The target is a TlpA family protein disulfide reductase from Algiphilus, possibly a single domain of it. The binder is a nanobody, numbered sequentially rather than by an antibody scheme. All structures and outcomes here are predictions, with no experimental measurements behind them.

Target sequence: MRLPGRAAAFLLAAAAVQGWPLTAAAVEVGEPAPPITGPRADGSSFELSELSGDIVYVDFWASWCAPCRAAMPRLDELHASLGARGFSVVGVNVDRKRRSAERMLEQVPVDFPVVFDPEGQWAERYALPGMPSGYLIDGDGVVRYRHTGYREGDLPKLANEIEKLLEENQP

Starting design: QVQLQESGGGLVQPGGSLRLSCAASGTILSLNPVGWYRQAPGKERELVAAIDRSGDTDYAESVEGRFTISRDNVKNTLYLQMNSLKPEDTAMYYCRDYRTFSWGQGTQVTVSS

The two are predicted to dock like this:
């Protein structure tokens, strides 16, 4: 069996692949969570990396979002009750006007950190599918669960997902 | 999935008027804040006007009294009525939906002397 030693010049016809460019898609389960930075209410800087090693639930919310308001006390309860086990909630506020967010926080006070994103920088980078949106992030910074909207039963389901990750994250 | 399409831009003389439209699909504009932004050559994109869910409006100081933002809930369309146009209003104009933080493709407004 003899192989001919001819170099065949292939004309590379550049077929115009009619593909829609994959726009920056919404953050999916199994992907690294994009960074989040911004001011807290006291003016200090927050960075999501401060919580590295913890299980983190990032909650994007706005004062005009009724389901967001309804969920905040339950998220605060989870933050408080699971904090010693290495769980944190972070509220990322997207109101253009800080005063609108602050007015809601006066009505629905929470102890978890709130970070302001008035230009929607992080909301855009996460490519939110809607409001509210939430992202459960494991100790390695990987998104393990994502959520859009808060319907009946959604917060119990989130609590189950958190518990699973806390069991996985035992040192 | 969210689609925003601006129209109504064009060339106009100083002192003239234009009405911009932003037709939306994949989102309901009456359920969340929406706004108009503009970007002049070499400048950052800036807020021009916004309307919140309750209908309260907010305007950049440079356009207040000259521009009016409104929303047609039946047509799911955002409008910007621009009166007394100045050369400084020359820019690409974009609408933005605040539920997903989506942008339209923009419509050019050129005010030339």
């Amino acid at each position: 069996m003899r192989l001919p030693g001819r170099a065949a010049a292939f004309l590379l016809a550049a077929a115009a692949v009619q593909g829609w460019p994959l726009t920056a898609a919404a953050v999916e389960v199994g992907e690294p969570a994009p960074p989040i930075t911004g001011p807290r209410a006291d003016g200090s800087s927050f960075e999501l990396s401060e919580l590295s090693g913890d299980i983190v639930y990032v909650d994007f919310w706005a004062s005009w979002c009724a389901p967001c308001r309804a969920a905040m006390p339950r998220l605060d309860e989870l933050h408080a009750s699971l904090g010693a086990r290495g769980f944190s909630v972070v509220g990322v506020n997207v109101d253009r006007k800080r005063r609108s967010a602050e007015r809601m926080l006066e009505q629905v006070p929470v102890d978890f950190p709130v970070v302001f994103d008035p230009e929607g920088q992080w909301a855009e980078r996460y490519a939110l599918p809607g409001m509210p949106s939430g992202y459960l992030i494991d100790g390695d910074g990987v998104v393990r669960y994502r959520h859009t909207g808060y319907r009946e039963g959604d917060l119990p389901k989130l609590a189950n997902e958190i518990e699973k990750l806390l069991e996985e994250n035992q040192p | 999935q969210v689609q925003l399409q601006e129209s109504g831009g064009g060339l106009v003389q100083p002192g003239g008027s234009l009405r911009l439209s932003c037709a939306a699909s994949g989102t309901i504009l009456s359920l969340n804040p929406v706004g108009w932004y503009r970007q002049a050559p070499g400048k950052e994109r800036e807020l021009v006007a916004a309307i919140d869910r309750s209908g309260d409006t907010d305007y950049a100081e440079s356009v207040e009294g000259r521009f009016t933002i409104s929303r047609d809930n039946v047509k799911n369309t955002l409008y910007l009525q621009m009166n007394s146009l100045k050369p400084e209003d020359t820019a690409m104009y974009y609408c933005r939906d605040y539920r997903t933080f989506s942008w339209g493709q923009g419509t050019q407004v050129t005010v030339s002397s």

The starting nanobody sits mostly on target loops. Its N32, P33 and R53 surround target W64, while L47, D58 and Y98 meet target R96. In CDR3, R99 touches target P129 and G130, and F101 rests on target V94, G120 and A123. The binder's own R96 and its W103 engage target E124. Each trial alters the incumbent, the best design so far.

## Trial 1

What outcome do you expect from A50D, in CDR2, for complex formation?

Result: Complex formation is predicted to be favoured. Binder A50 only grazes target R96, whereas D50 packs against it and forms a salt bridge, joining binder D58. Binder R99 also gains contact with target W64. Pairing opposite charges probably explains the improvement, and A50D is carried forward.

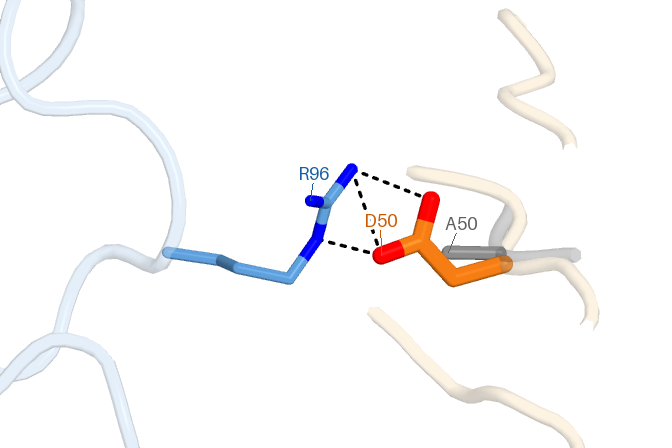
A50D beside target R96, with the old side chain gray, the new one orange and target residues blue. Only one of the repeated predictions is pictured each time, with dashes for its possible hydrogen bonds; a bond that most other predictions lack is treated as absent in the text.

## Trial 2

True or false: F101E, in CDR3, would cost the binder some binding.

Result: True, the predicted loss is large. Binder F101 covers target V94, G120 and A123, but with glutamate no reliable pose emerges. Burying a charge on this nonpolar patch is probably costly. F101 stays.

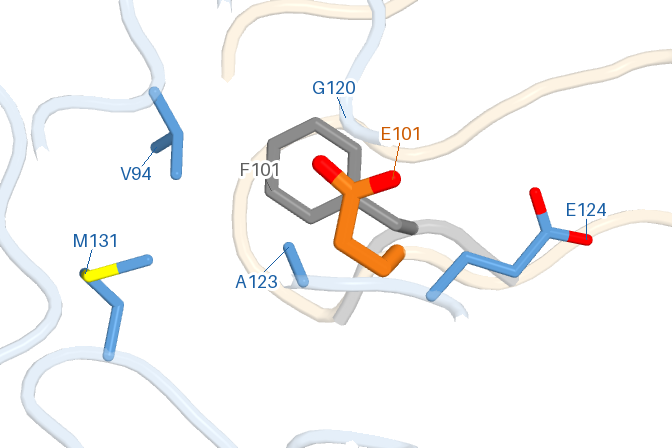
F101E laid onto the incumbent's pose, near target V94, G120 and A123.

## Trial 3

How does F101W compare with the incumbent?

Result: It is predicted to underperform. Tryptophan still covers target V94, G120 and A123, and binder Y98 firms up against target R96. These contacts do not explain the decline, though the larger ring may fit less comfortably. The replacement is dropped.

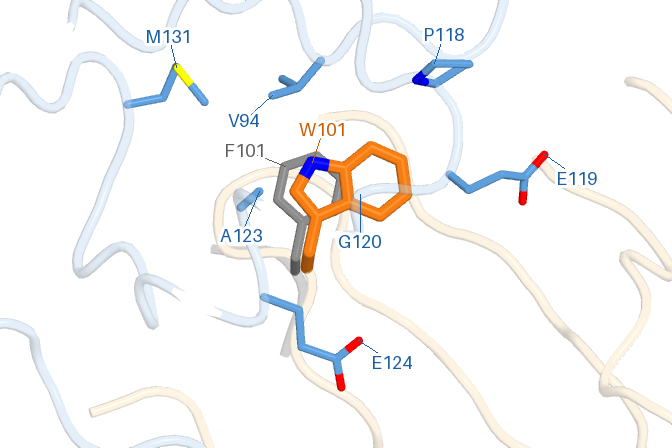
F101W among target residues including V94, G120 and A123.

## Trial 4

Does L31I + N32Q + R53A + R96L, spanning all three CDRs, strengthen the binder's hold?

Result: No, predicted binding gets much weaker, with no dependable pose. In the incumbent, L31 brushes target W64, N32 packs against it and R53 hydrogen-bonds to its backbone. Binder R96 bonds to the target's E119 backbone and forms a salt bridge with E124. Alanine and leucine cannot replace those polar links, a plausible but unisolated cause. All four are discarded.

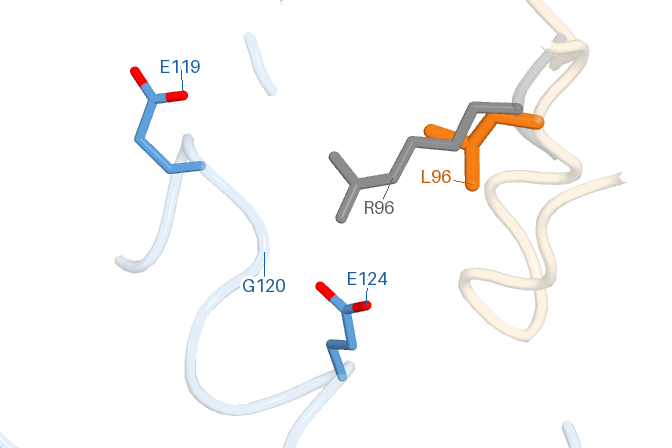
Binder R96L with target E119, G120 and E124.

## Trial 5

Is F101M likely to make the binder stickier?

Result: No, it is predicted to be less sticky. Methionine keeps contact with target V94 and A123 but loses G120. A flexible nonpolar chain seems to cover this patch less fully than a flat phenyl ring, so F101 remains.

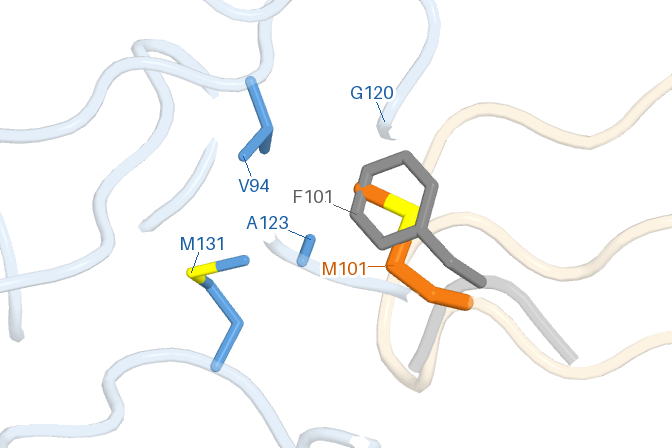
F101M with target V94, G120, A123 and M131.

## Trial 6

Predict the effect of L31G + N32Y + R99Y + T100R, in CDR1 and CDR3, on complex formation.

Result: Complex formation is predicted to be favoured. Binder position 31 still only skims target W64, and Y32 packs on it as N32 did. Y99 keeps the contacts R99 made with target W64 and G130 and adds M131. R100 settles against target P129, where T100 made only glancing contact.

Tyrosine rings suit tryptophan and methionine surfaces, so fuller packing may explain the gain, although no single replacement can be credited. All four enter the incumbent.

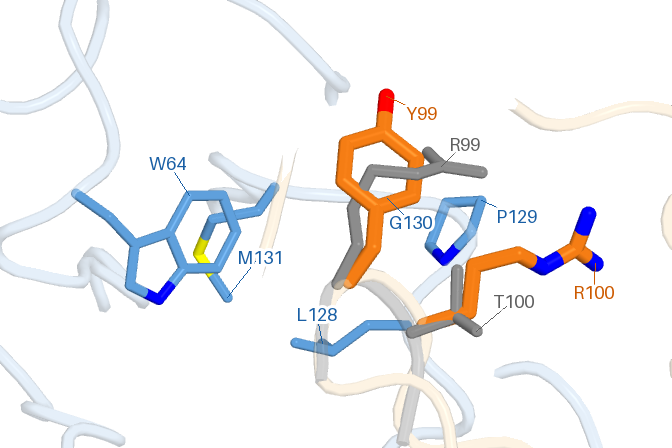
R99Y and T100R with target W64 and the stretch from L128 to M131.

## Trial 7

True or false: G31E + D50F + D58E + F101L would cost the binder some binding.

Result: True, much of the predicted binding is lost, and the pose becomes uncertain. D50F removes a salt bridge to target R96, and D58E lengthens the other acid serving it. F101L takes the ring off the target's V94 patch, while G31E puts a charge near target W64. Any could contribute, and none is kept.

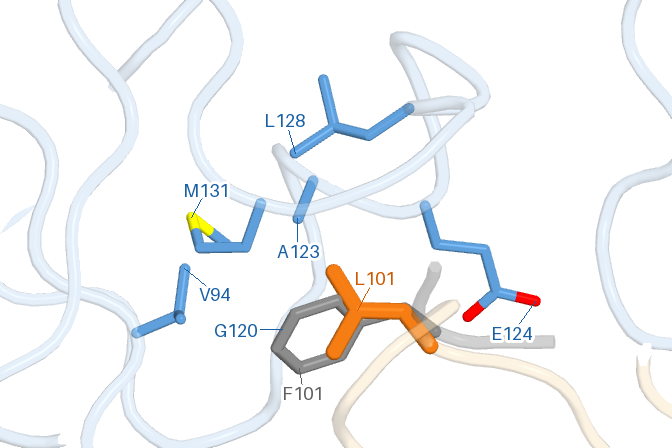
F101L with target residues including V94, G120 and A123.

## Trial 8

Evaluate R100H, in CDR3, against the incumbent.

Result: It is predicted to underperform. Histidine packs on target P129, as arginine does, and adds a hydrogen bond to its backbone. The contacts leave the decline unexplained, and show that an extra hydrogen bond need not improve a design. R100 stays.

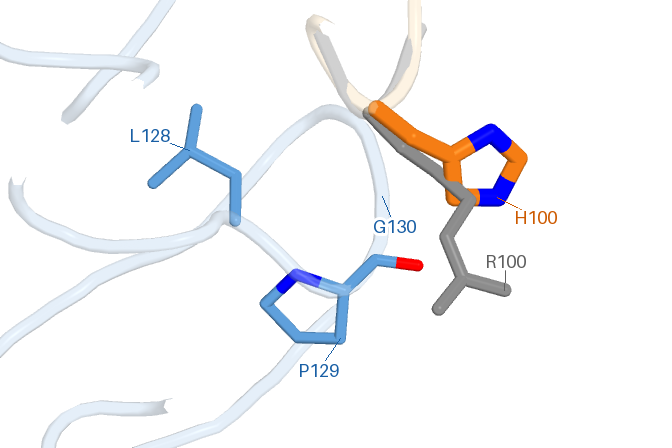
R100H beside target L128, P129 and G130.

## Trial 9

Does Y32F + D50Y + D58E + R96S strengthen the hold on the target?

Result: No, modelled binding is far weaker, without a trustworthy pose. Y32F keeps a ring for target W64, and D58E keeps a charge for target R96. However, D50Y removes an acid paired with that arginine, and serine at binder position 96 cannot form the salt bridge to target E124. Losing those charge pairs is a likely contributor. The incumbent stands.

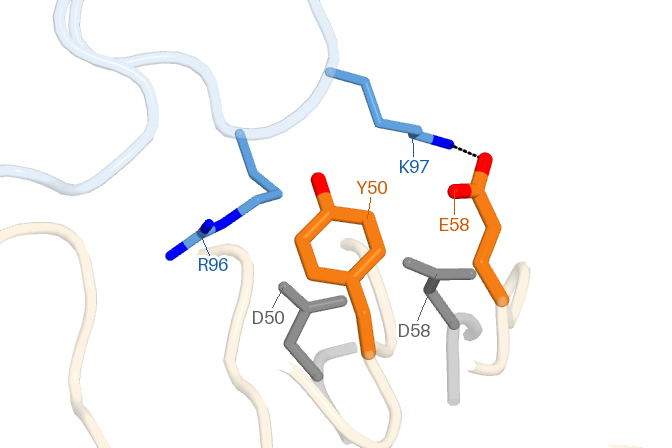
D58E and D50Y with target R96 and K97.

## Trial 10

Is P33E + D50S + S54N + Y99R, across the three CDRs, likely to make the binder stickier?

Result: No, it is predicted to be far less sticky, and no clear pose is found. Binder P33 and Y99, which both pack on target W64, become charged, and D50S gives up the charge pairing with target R96. Binder S54 has no steady contact to lose. Individual effects cannot be separated, and the set is rejected.

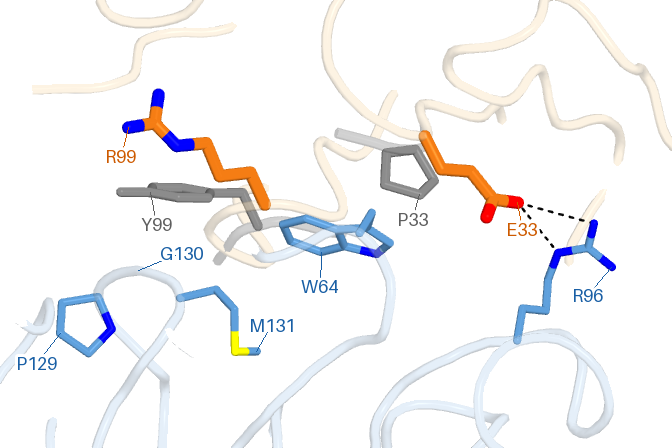
Y99R and P33E with target W64, R96 and P129 to M131.

## Trial 11

What does P33M, in CDR1, do to complex formation?

Result: Complex formation is predicted to be strongly disfavoured. Proline packs on target W64, but methionine hardly reaches it. Binder Y99 also loses W64, though its backbone gains a hydrogen bond to that of target M131. Proline's compact, rigid ring may organise the packing around the tryptophan. P33 is retained.

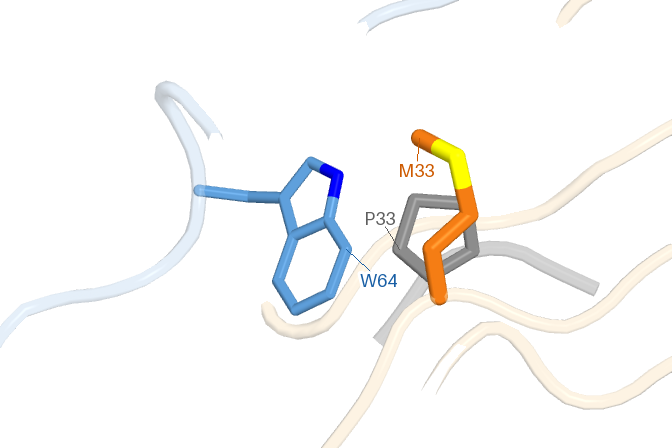
P33M beside target W64.

## Trial 12

True or false: P33I + D50W + R96G + R100N would cost the binder some binding.

Result: True, the computed loss is large, leaving no convincing pose. The replacements remove the proline against target W64, an acid paired with target R96, the arginine reaching target E119 and E124, and the arginine on target P129. Disturbing so many anchors together probably undoes the fit, so none is adopted.

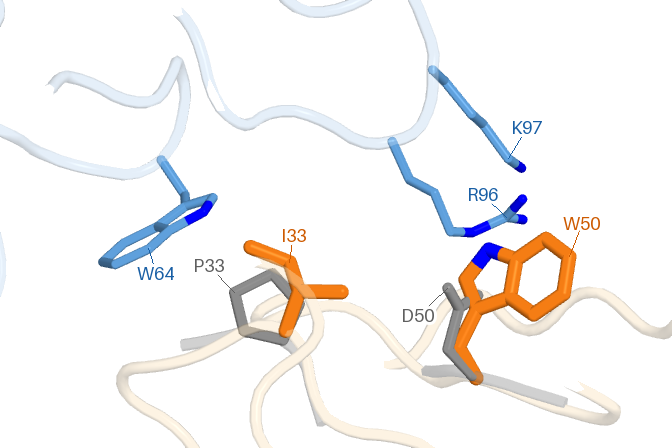
P33I and D50W laid onto the incumbent's pose, with target W64, R96 and K97.

## Trial 13

How does Y32I + T57I + Y98T + Y99S measure up to the incumbent?

Result: It is predicted to underperform badly, with its placement unresolved. Binder Y32 and Y99 both pack on target W64, and Y99 extends to G130 and M131. Y98 lightly touches target W64 and R96, as T57 does target K97. Stripping out the aromatic rings plausibly removes needed surface, though blame cannot be apportioned. The incumbent is unchanged.

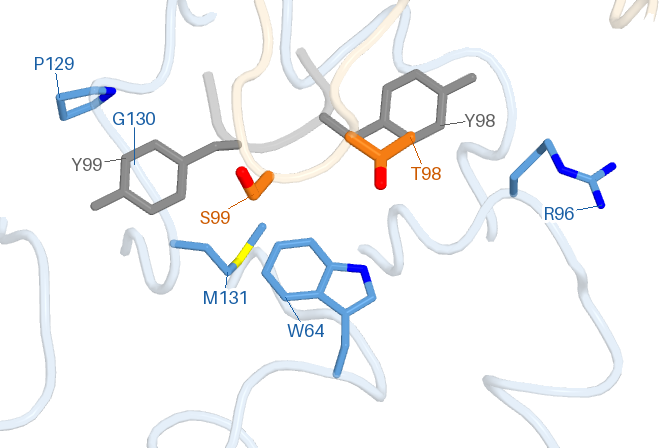
Y99S and Y98T with target W64, R96 and P129 to M131.

## Trial 14

Does P33G + Y98L + R100H + F101L strengthen the binder's grip?

Result: No, predicted binding falls sharply, and no pose is credible. Glycine removes the proline ring from target W64, and leucines replace the aromatics near target R96 and V94. R100H, facing target P129, is already unfavourable alone, but the others' shares are unknown. The set is dropped.

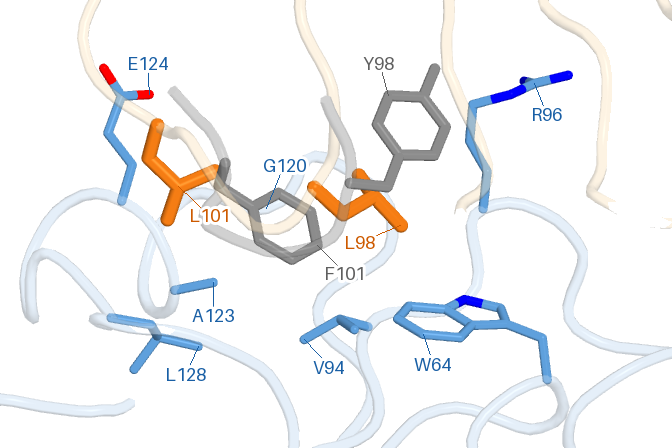
F101L and Y98L laid onto the incumbent's pose, with target residues including W64, V94 and R96.

## Trial 15

Is Y98N, in CDR3, likely to make the binder stickier?

Result: No, it is predicted to be much less sticky. Tyrosine only brushes target W64 and R96, and asparagine keeps just the touch on W64. So small a contact change hardly explains the drop. The ring may instead support CDR3 or neighbouring side chains. Y98 stays.

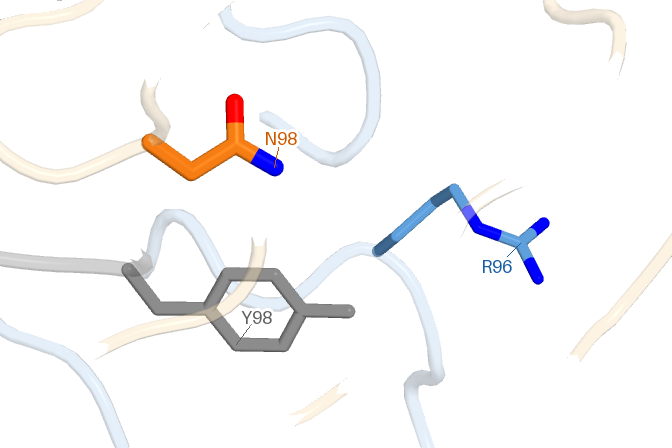
Y98N near target R96.

## Trial 16

Predict the outcome of F101Y for complex formation.

Result: Complex formation is predicted to be strongly disfavoured. Tyrosine keeps the packing on target V94, G120 and A123 and adds a hydrogen bond to the V94 backbone. The contacts alone do not account for this, but burying a hydroxyl may cost more than the bond repays. F101 is kept.

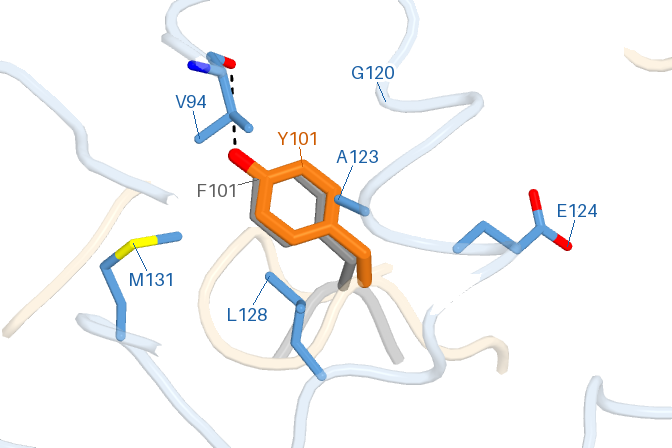
F101Y with target residues including V94, G120 and A123.

## The final design

The best design is the one from trial 6, carrying L31G + N32Y + A50D + R99Y + T100R. It is predicted to bind far better than the start, with moderate confidence in the modelled interface.

Final sequence: QVQLQESGGGLVQPGGSLRLSCAASGTILSGYPVGWYRQAPGKERELVADIDRSGDTDYAESVEGRFTISRDNVKNTLYLQMNSLKPEDTAMYYCRDYYRFSWGQGTQVTVSS

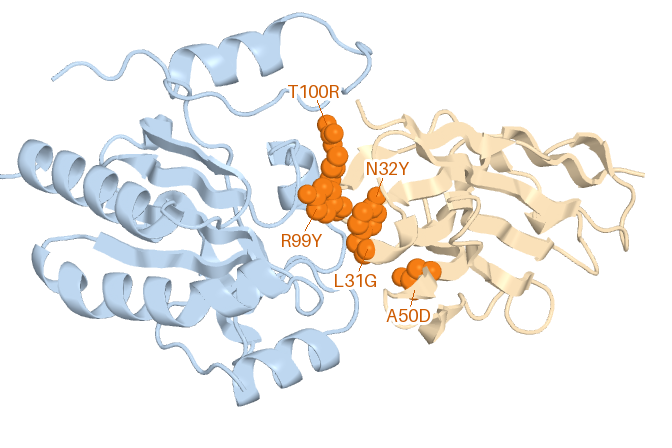
The whole final complex, with the target pale blue, the binder pale orange and side chains that differ from the start as orange spheres.

## What this target wants

Around target W64, the predictions favour compact, ring-based packing: binder P33, accompanied by Y32 and Y99, with R53 bonding to the backbone. Target R96 suits acids at binder positions 50 and 58, with L47 alongside. Target E119 and E124 are served by binder R96, with W103 also bonding to E124. Of these positions, only 33 and 50 are tested singly.

On the target's V94, G120 and A123 patch, phenylalanine is the preferred residue at binder position 101. Tryptophan and methionine fare worse, and glutamate and tyrosine far worse. The predictions also favour arginine over histidine at binder position 100, and keeping Y98 despite its light contact. They argue against stripping out salt bridges or rings, and against judging a replacement by an added hydrogen bond alone.